User: A lone tyrosine stands out among the many aliphatic side chains at this site on ZapA, a cell division protein from Burkholderiales. How does a minibinder fit there?

Target: MEQIDVRILDREYRLAVSPDQRERLLEAVSMVDGRMRALRDSGRVAGIDRIAVMAALQLANELLGAPAAGAGTTTTGDIIRRIRSIKEEIDAEIERQERLF

Starting binder: MSPEEMLDEAERRLVEEFGENDPLVMILRIIFLIMKGNGSSRESVEEALEEIEFVLEEYRRRRAS

The predicted pose of the binder on its target:
Amino acid sequence: MEQIDVRILDREYRLAVSPDQRERLLEAVSMVDGRMRALRDSGRVAGIDRIAVMAALQLANELLGAPAAGAGTTTTGDIIRRIRSIKEEIDAEIERQERLF
Amino acid sequence: MSPEEMLDEAERRLVEEFGENDPLVMILRIIFLIMKGNGSSRESVEEALEEIEFVLEEYRRRRAS
Repeated sequence: MEQIDVRILDREYRLAVSPDQRERLLEAVSMVDGRMRALRDSGRVAGIDRIAVMAALQLANELLGAPAAGAGTTTTGDIIRRIRSIKEEIDAEIERQERLF
Repeated sequence: MSPEEMLDEAERRLVEEFGENDPLVMILRIIFLIMKGNGSSRESVEEALEEIEFVLEEYRRRRAS
């Protein structure tokens, strides 16, 4: 078990990881950070909490489309392709209705 | 229960249910870390967990079938 420092939206966080998880966790950090930056820059989502949750929802929807991550490993390229589709769907839902629930 | 305690409990349940190696668990651990570091309000945490629960319900369904 080791502690690593990661940077997300210009803030540093410490994560406890085991050696066998480090690569996947760092990929997740990179995906989350990239997603959050894109959402923040778009101006469509306000507030770091909302940006973080929306990023998680986008990534989760991508995982639901990839059965068991089982086509090998989930890579950045795989995530990006699915994100474009999910992002369009999420943007339409946000525009259609102010999220209340 | 404090917002941090709510997030810690959610993380514990996710790890217990899906395992710490699950890609969704890793993503949500990061989101919870950000929200704790941001000092998110109880209301904000409740809304986030509710939205995440929608995705978790589908995730569970796929793993169960």

Model: Every structure and effect here is predicted, and none comes from a binding measurement. The binder's second helix lies along a hydrophobic surface running from the target's Tyr13 to Leu63, while its third helix reaches the target's Arg50 and Leu64. Each candidate is compared with the template, the best binder so far.

User: What does the mutation E58S do? The binder's Glu58, in the third helix, rests against the target's Leu64.

Model: Predicted binding is about unchanged, so the starting binder remains the template. Serine only grazes Leu64, which suggests the long glutamate contributes little overall.

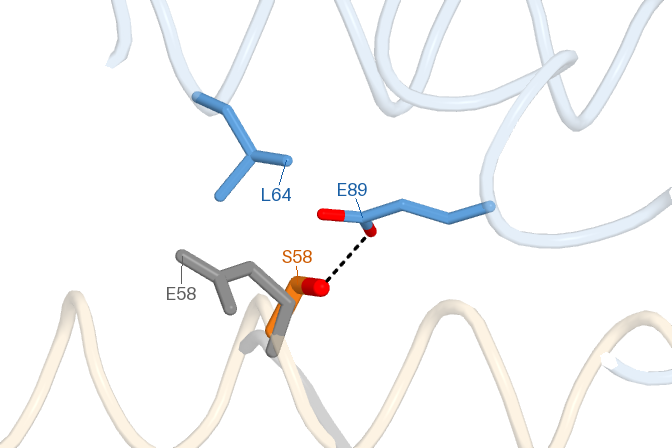
E58S near the target's Leu64 and Glu89, with the old binder laid onto the new pose (old side chain gray, new orange, target residues blue). In every panel, a dashed line is a polar contact in that particular model; a bond that most other predictions lack is treated as absent in the text.

User: And I30Y? Ile30, in the second helix, sits against the target's Leu25, Ala28, Val29 and Val32.

Model: This candidate is predicted to bind far worse. No reliable pose emerges, but a tyrosine ring is probably too bulky for this snug aliphatic pocket.

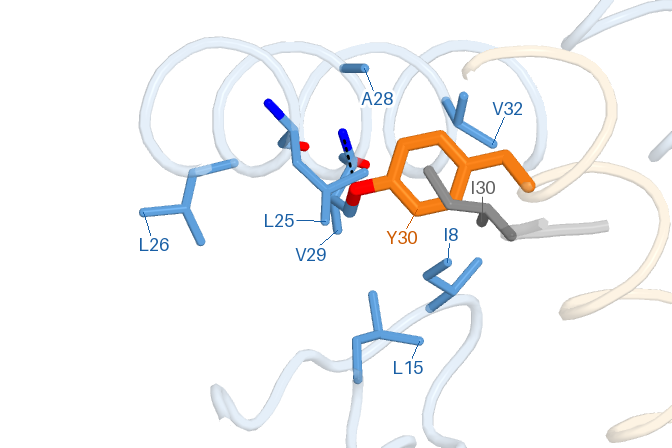
I30Y among the target's Leu25, Ala28, Val29 and Val32.

User: Met26, a turn earlier, touches the target's Gln21, Arg24 and Leu25. What about M26L?

Model: The score is essentially level. Leucine keeps Arg24 and Leu25 while losing Gln21, so either hydrophobic side chain seems adequate.

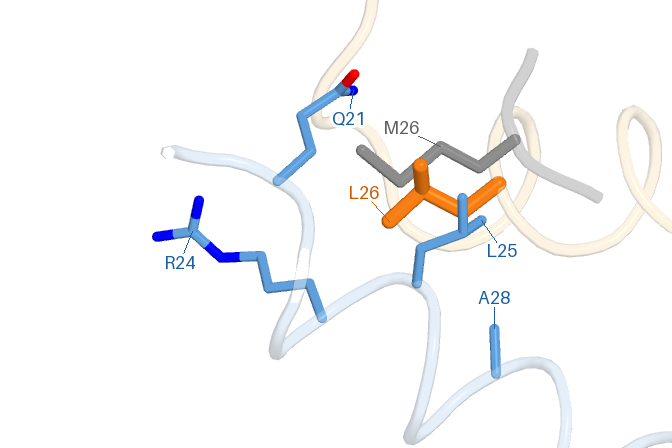
M26L beside the target's Gln21, Arg24 and Leu25.

User: How do N21G and R29M fare together? The binder's loop residue Asn21 hydrogen-bonds to the target's Gln21, and Arg29, in the second helix, to the backbone of the target's Ala16.

Model: The pair is predicted to strengthen binding, and this candidate becomes the template. Gly21 makes a backbone hydrogen bond to the target's Arg24, while Met29 has no lasting contact. The binder's Glu20 switches its hydrogen bond from the target's Gln21 to Ser18, and its Ile27 and Ile31 gain the target's Val32 and Val53, respectively. The helix may seat more closely, though neither mutation can be credited alone.

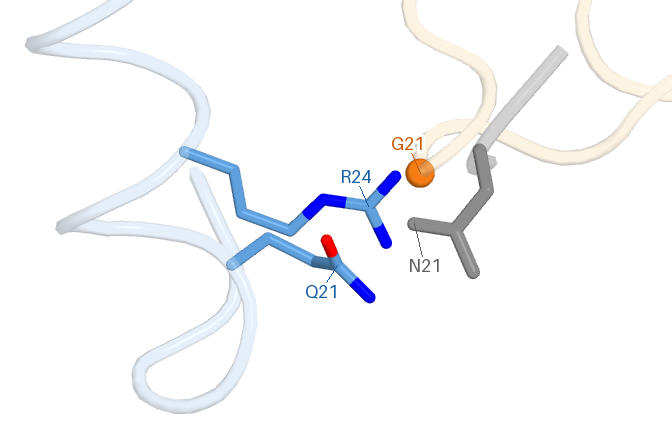
N21G near the target's Gln21 and Arg24.

User: What happens with F54L, where the third helix's Phe54 contacts the target's Ile86?

Model: No real change in affinity is expected. Leucine lies against the target's Lys87 instead, so the ring appears dispensable.

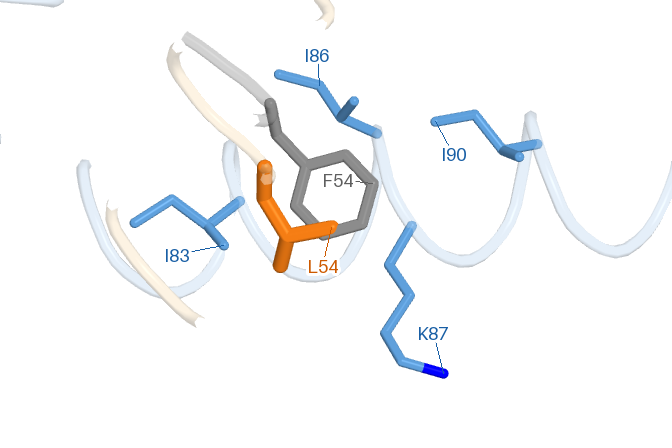
F54L with the target's Ile83, Ile86, Lys87 and Ile90.

User: Glu58 still leans on the target's Leu64. What does E58A do?

Model: It is predicted to stabilize the complex greatly, making this the new template. Alanine keeps the Leu64 contact, although the binder's Val55 loses the target's Leu57. Since serine brought no gain, removing charge or bulk is not enough. Alanine probably helps by being both nonpolar and favorable to a helix.

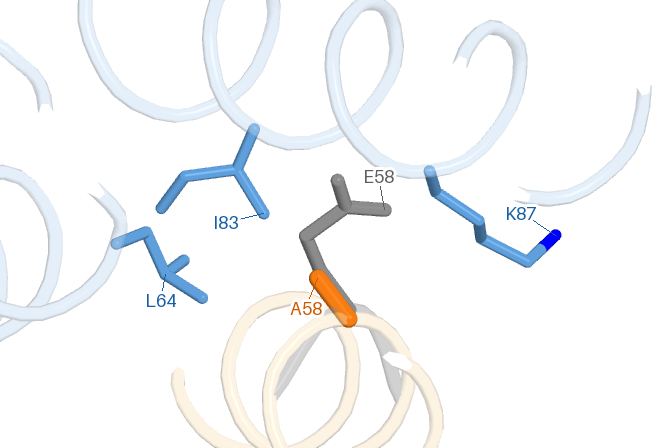
E58A near the target's Leu64, Ile83 and Lys87, with the old binder laid onto the new pose.

User: What about E20D with P23D? The loop's Glu20 hydrogen-bonds to the target's Ser18, and Pro23, early in the second helix, touches the target's Leu63.

Model: A large reduction in affinity is expected. Asp20 only brushes the target's Gln21, while Asp23 keeps Leu63 and forms a salt bridge with the target's Arg24. The binder's Ile34 loses the target's Ala52, and its Glu47 loses a salt bridge to the target's Arg50. The shorter reach at position 20 or the charge beside Leu63 could be responsible.

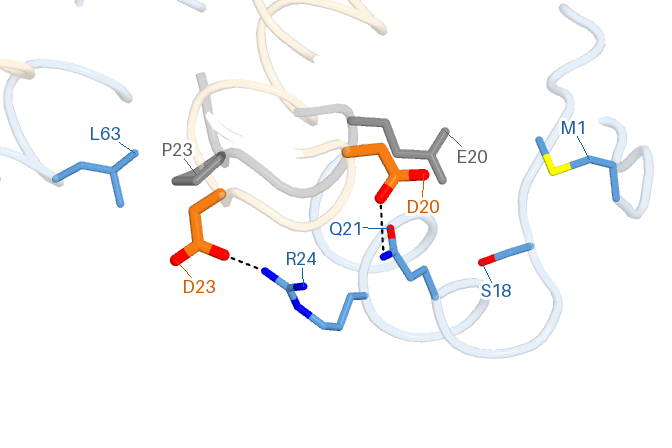
E20D and P23D near the target's Ser18, Gln21, Arg24 and Leu63.

User: The binder's Ser40, in a loop, hydrogen-bonds to the target's Asp49. How does S40A compare?

Model: Predicted binding stays much the same. Alanine scarcely reaches Asp49, and the binder's Ser44 also loses its bond there. New packing of the binder's Met35 and Ala48 on the target's Val53 may compensate.

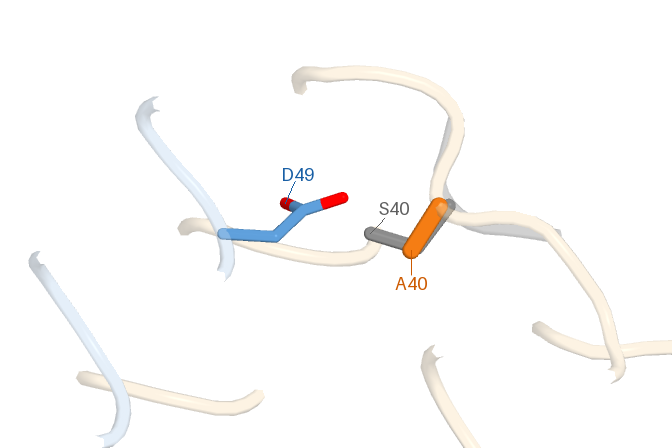
S40A beside the target's Asp49.

User: And Y59H? Tyr59, in the third helix, lies against the target's Leu64.

Model: The mutation is predicted to weaken binding sharply. Histidine still touches Leu64, and the binder's Phe54 gains the target's Ile83, so the contacts don't explain the drop. A smaller, more polar ring may cover the leucine less well.

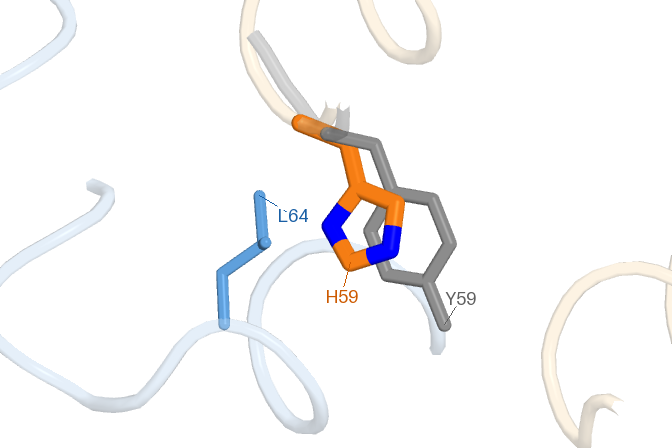
Y59H beside the target's Leu64, with the old binder laid onto the new pose.

User: Ile31, in the second helix, meets the target's Ala52, Val53 and Ala56. What does I31V change?

Model: By the score, very little. Valine gives up Ala56 and the binder's Ser44 loses its bond to the target's Asp49, but its Ala48 gains Val53. A slightly smaller branched side chain apparently suffices.

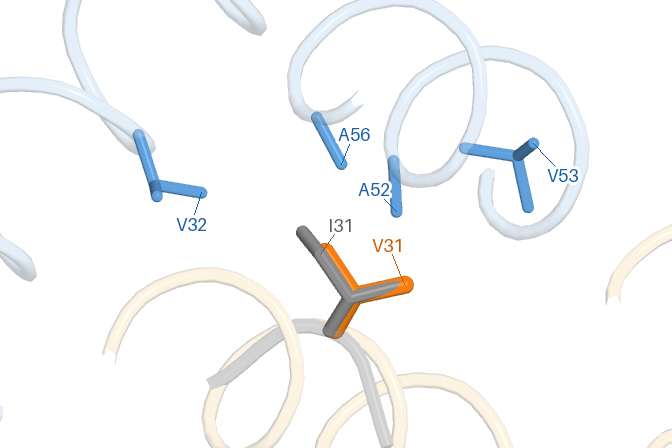
I31V among the target's Val32, Ala52, Val53 and Ala56.

User: What about A48S? In the template, the third helix's Ala48 just grazes the target's Val53.

Model: That candidate is far inferior by the score. Serine makes only faint contact with the target's Arg50 and Val53, which hardly accounts for the result. A hydroxyl may be poorly satisfied here, or serine may loosen the helix.

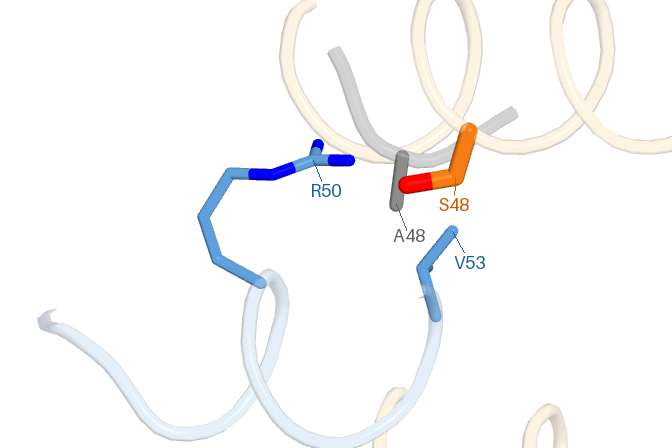
A48S near the target's Arg50 and Val53.

User: Suppose Y59H comes with S65Q? Tyr59 contacts the target's Leu64, while the terminal Ser65 has no steady partner.

Model: The combination is predicted to destabilize the complex severely. His59 retains Leu64, and Gln65 just reaches the target's Ile90. The binder's Glu20, Leu24 and Ser44 lose the target's Ser18, Leu63 and Asp49, respectively. Given its effect alone, histidine is the likely cause.

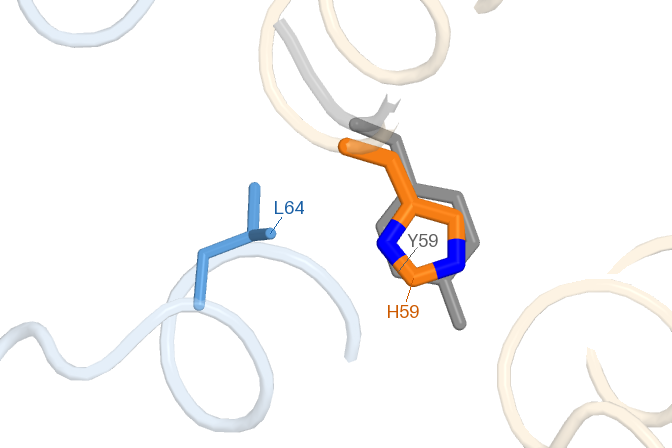
Y59H beside the target's Leu64.

User: And E47R with Y59H? Glu47, in the third helix, forms a salt bridge with the target's Arg50, and Tyr59 rests on the target's Leu64.

Model: These mutations are expected to reduce affinity. Arg47 lies against Arg50, bringing like charges together, and His59 stays on Leu64. The binder's Leu24 and Ser44 again lose their Leu63 and Asp49 contacts. The drop is smaller than with Y59H alone, so it cannot be pinned on the charge reversal.

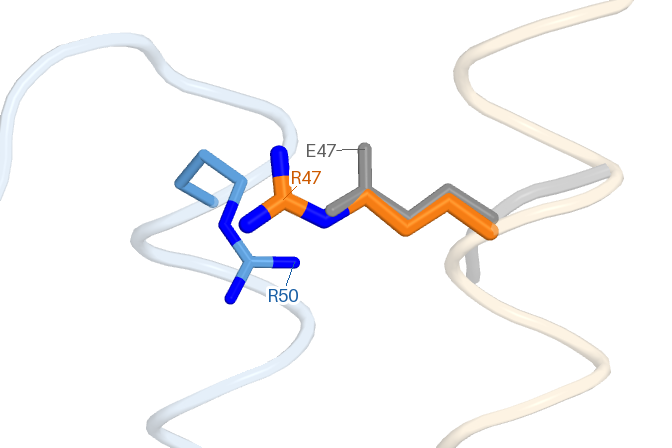
E47R beside the target's Arg50.

User: Glu51, a turn along, also pairs with the target's Arg50 and touches its Ile80. What does E51D do?

Model: Binding is predicted to be worse. Aspartate contacts the target's Ile83 instead, probably being too short to reach Arg50. The binder's Glu47 loses its salt bridge too, and its Ser44 loses the bond to the target's Asp49.

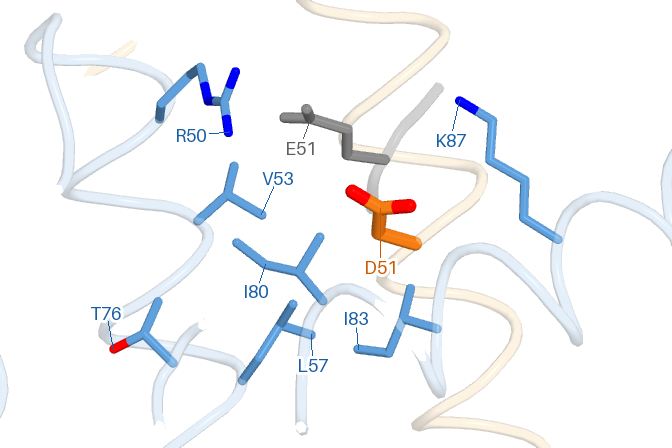
E51D with the target's Arg50, Ile80 and Ile83.

User: How about I27A with L28K, in the second helix? Ile27 nestles against the target's Val32, Ala56 and Leu59, while Leu28 skims Ala56.

Model: Together they are predicted to weaken binding drastically, and the pose becomes uncertain. Alanine could leave a cavity and lysine could put charge against a hydrophobic surface, but their effects cannot be separated.

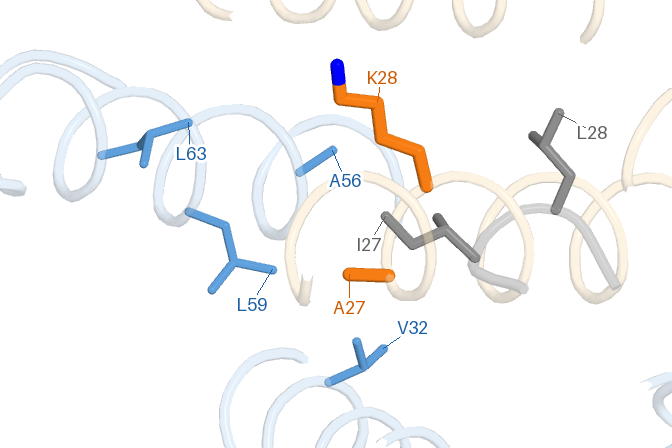
I27A and L28K near the target's Val32, Ala56, Leu59 and Leu63.

User: What of L33K with R62N? Leu33, in the second helix, covers the target's Tyr13 and Leu15. Arg62, in the third, touches the target's Leu64 and hydrogen-bonds to its backbone.

Model: This candidate is inferior by the score. Lys33 keeps both contacts and adds a hydrogen bond to the backbone of the target's Arg14, while Asn62 touches Leu64 without the bond. The binder's Phe54 gains the target's Lys87 and Ile90, and its Val55 regains Leu57. The lost bond, or charge on the hydrophobic strand, may outweigh these gains.

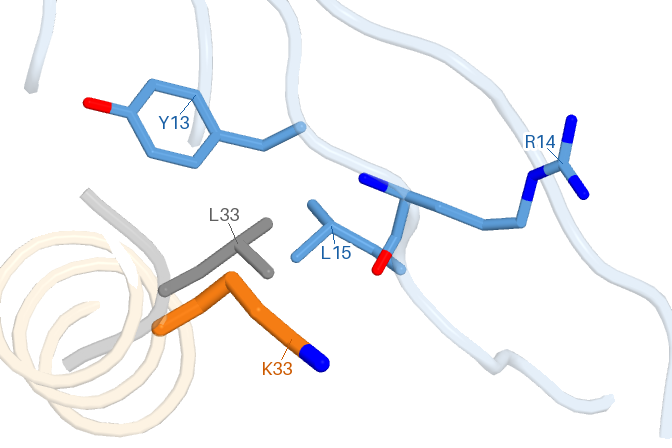
L33K beside the target's Tyr13, Arg14 and Leu15.

User: Which binder is best overall?

Model: The one carrying N21G, R29M and E58A. It is predicted to bind far better than the start, with a confidently modelled interface.

Final binder: MSPEEMLDEAERRLVEEFGEGDPLVMILMIIFLIMKGNGSSRESVEEALEEIEFVLEAYRRRRAS

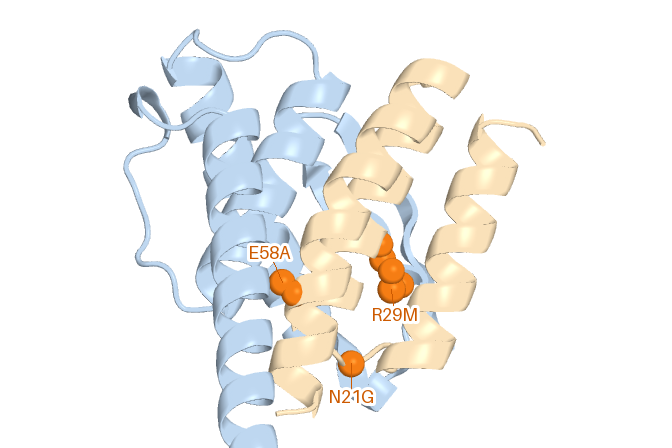
The final complex, with the target pale blue, the binder pale orange and the mutated side chains as orange spheres.

User: So what does this target want from a binder?

Model: The predictions favor an aliphatic face on the binder's second helix, with Leu24, Ile27, Ile30, Ile31, Leu33 and Ile34 covering the target's hydrophobic helices and Tyr13 strand. Leucine at 26 and valine at 31 are tolerated. Against the target's Leu64, they favor the binder's Ala58 and Tyr59, with Arg62 bonding to the backbone. The binder's Glu51 supplies a long acidic side chain for the target's Arg50, and Gly21 and Met29 are favored as a pair.

They disfavor tyrosine at binder position 30, serine at 48, aspartate at 51 and histidine at 59. Combinations that put new charges against the hydrophobic surface also fare worse, even when they add a salt bridge or hydrogen bond.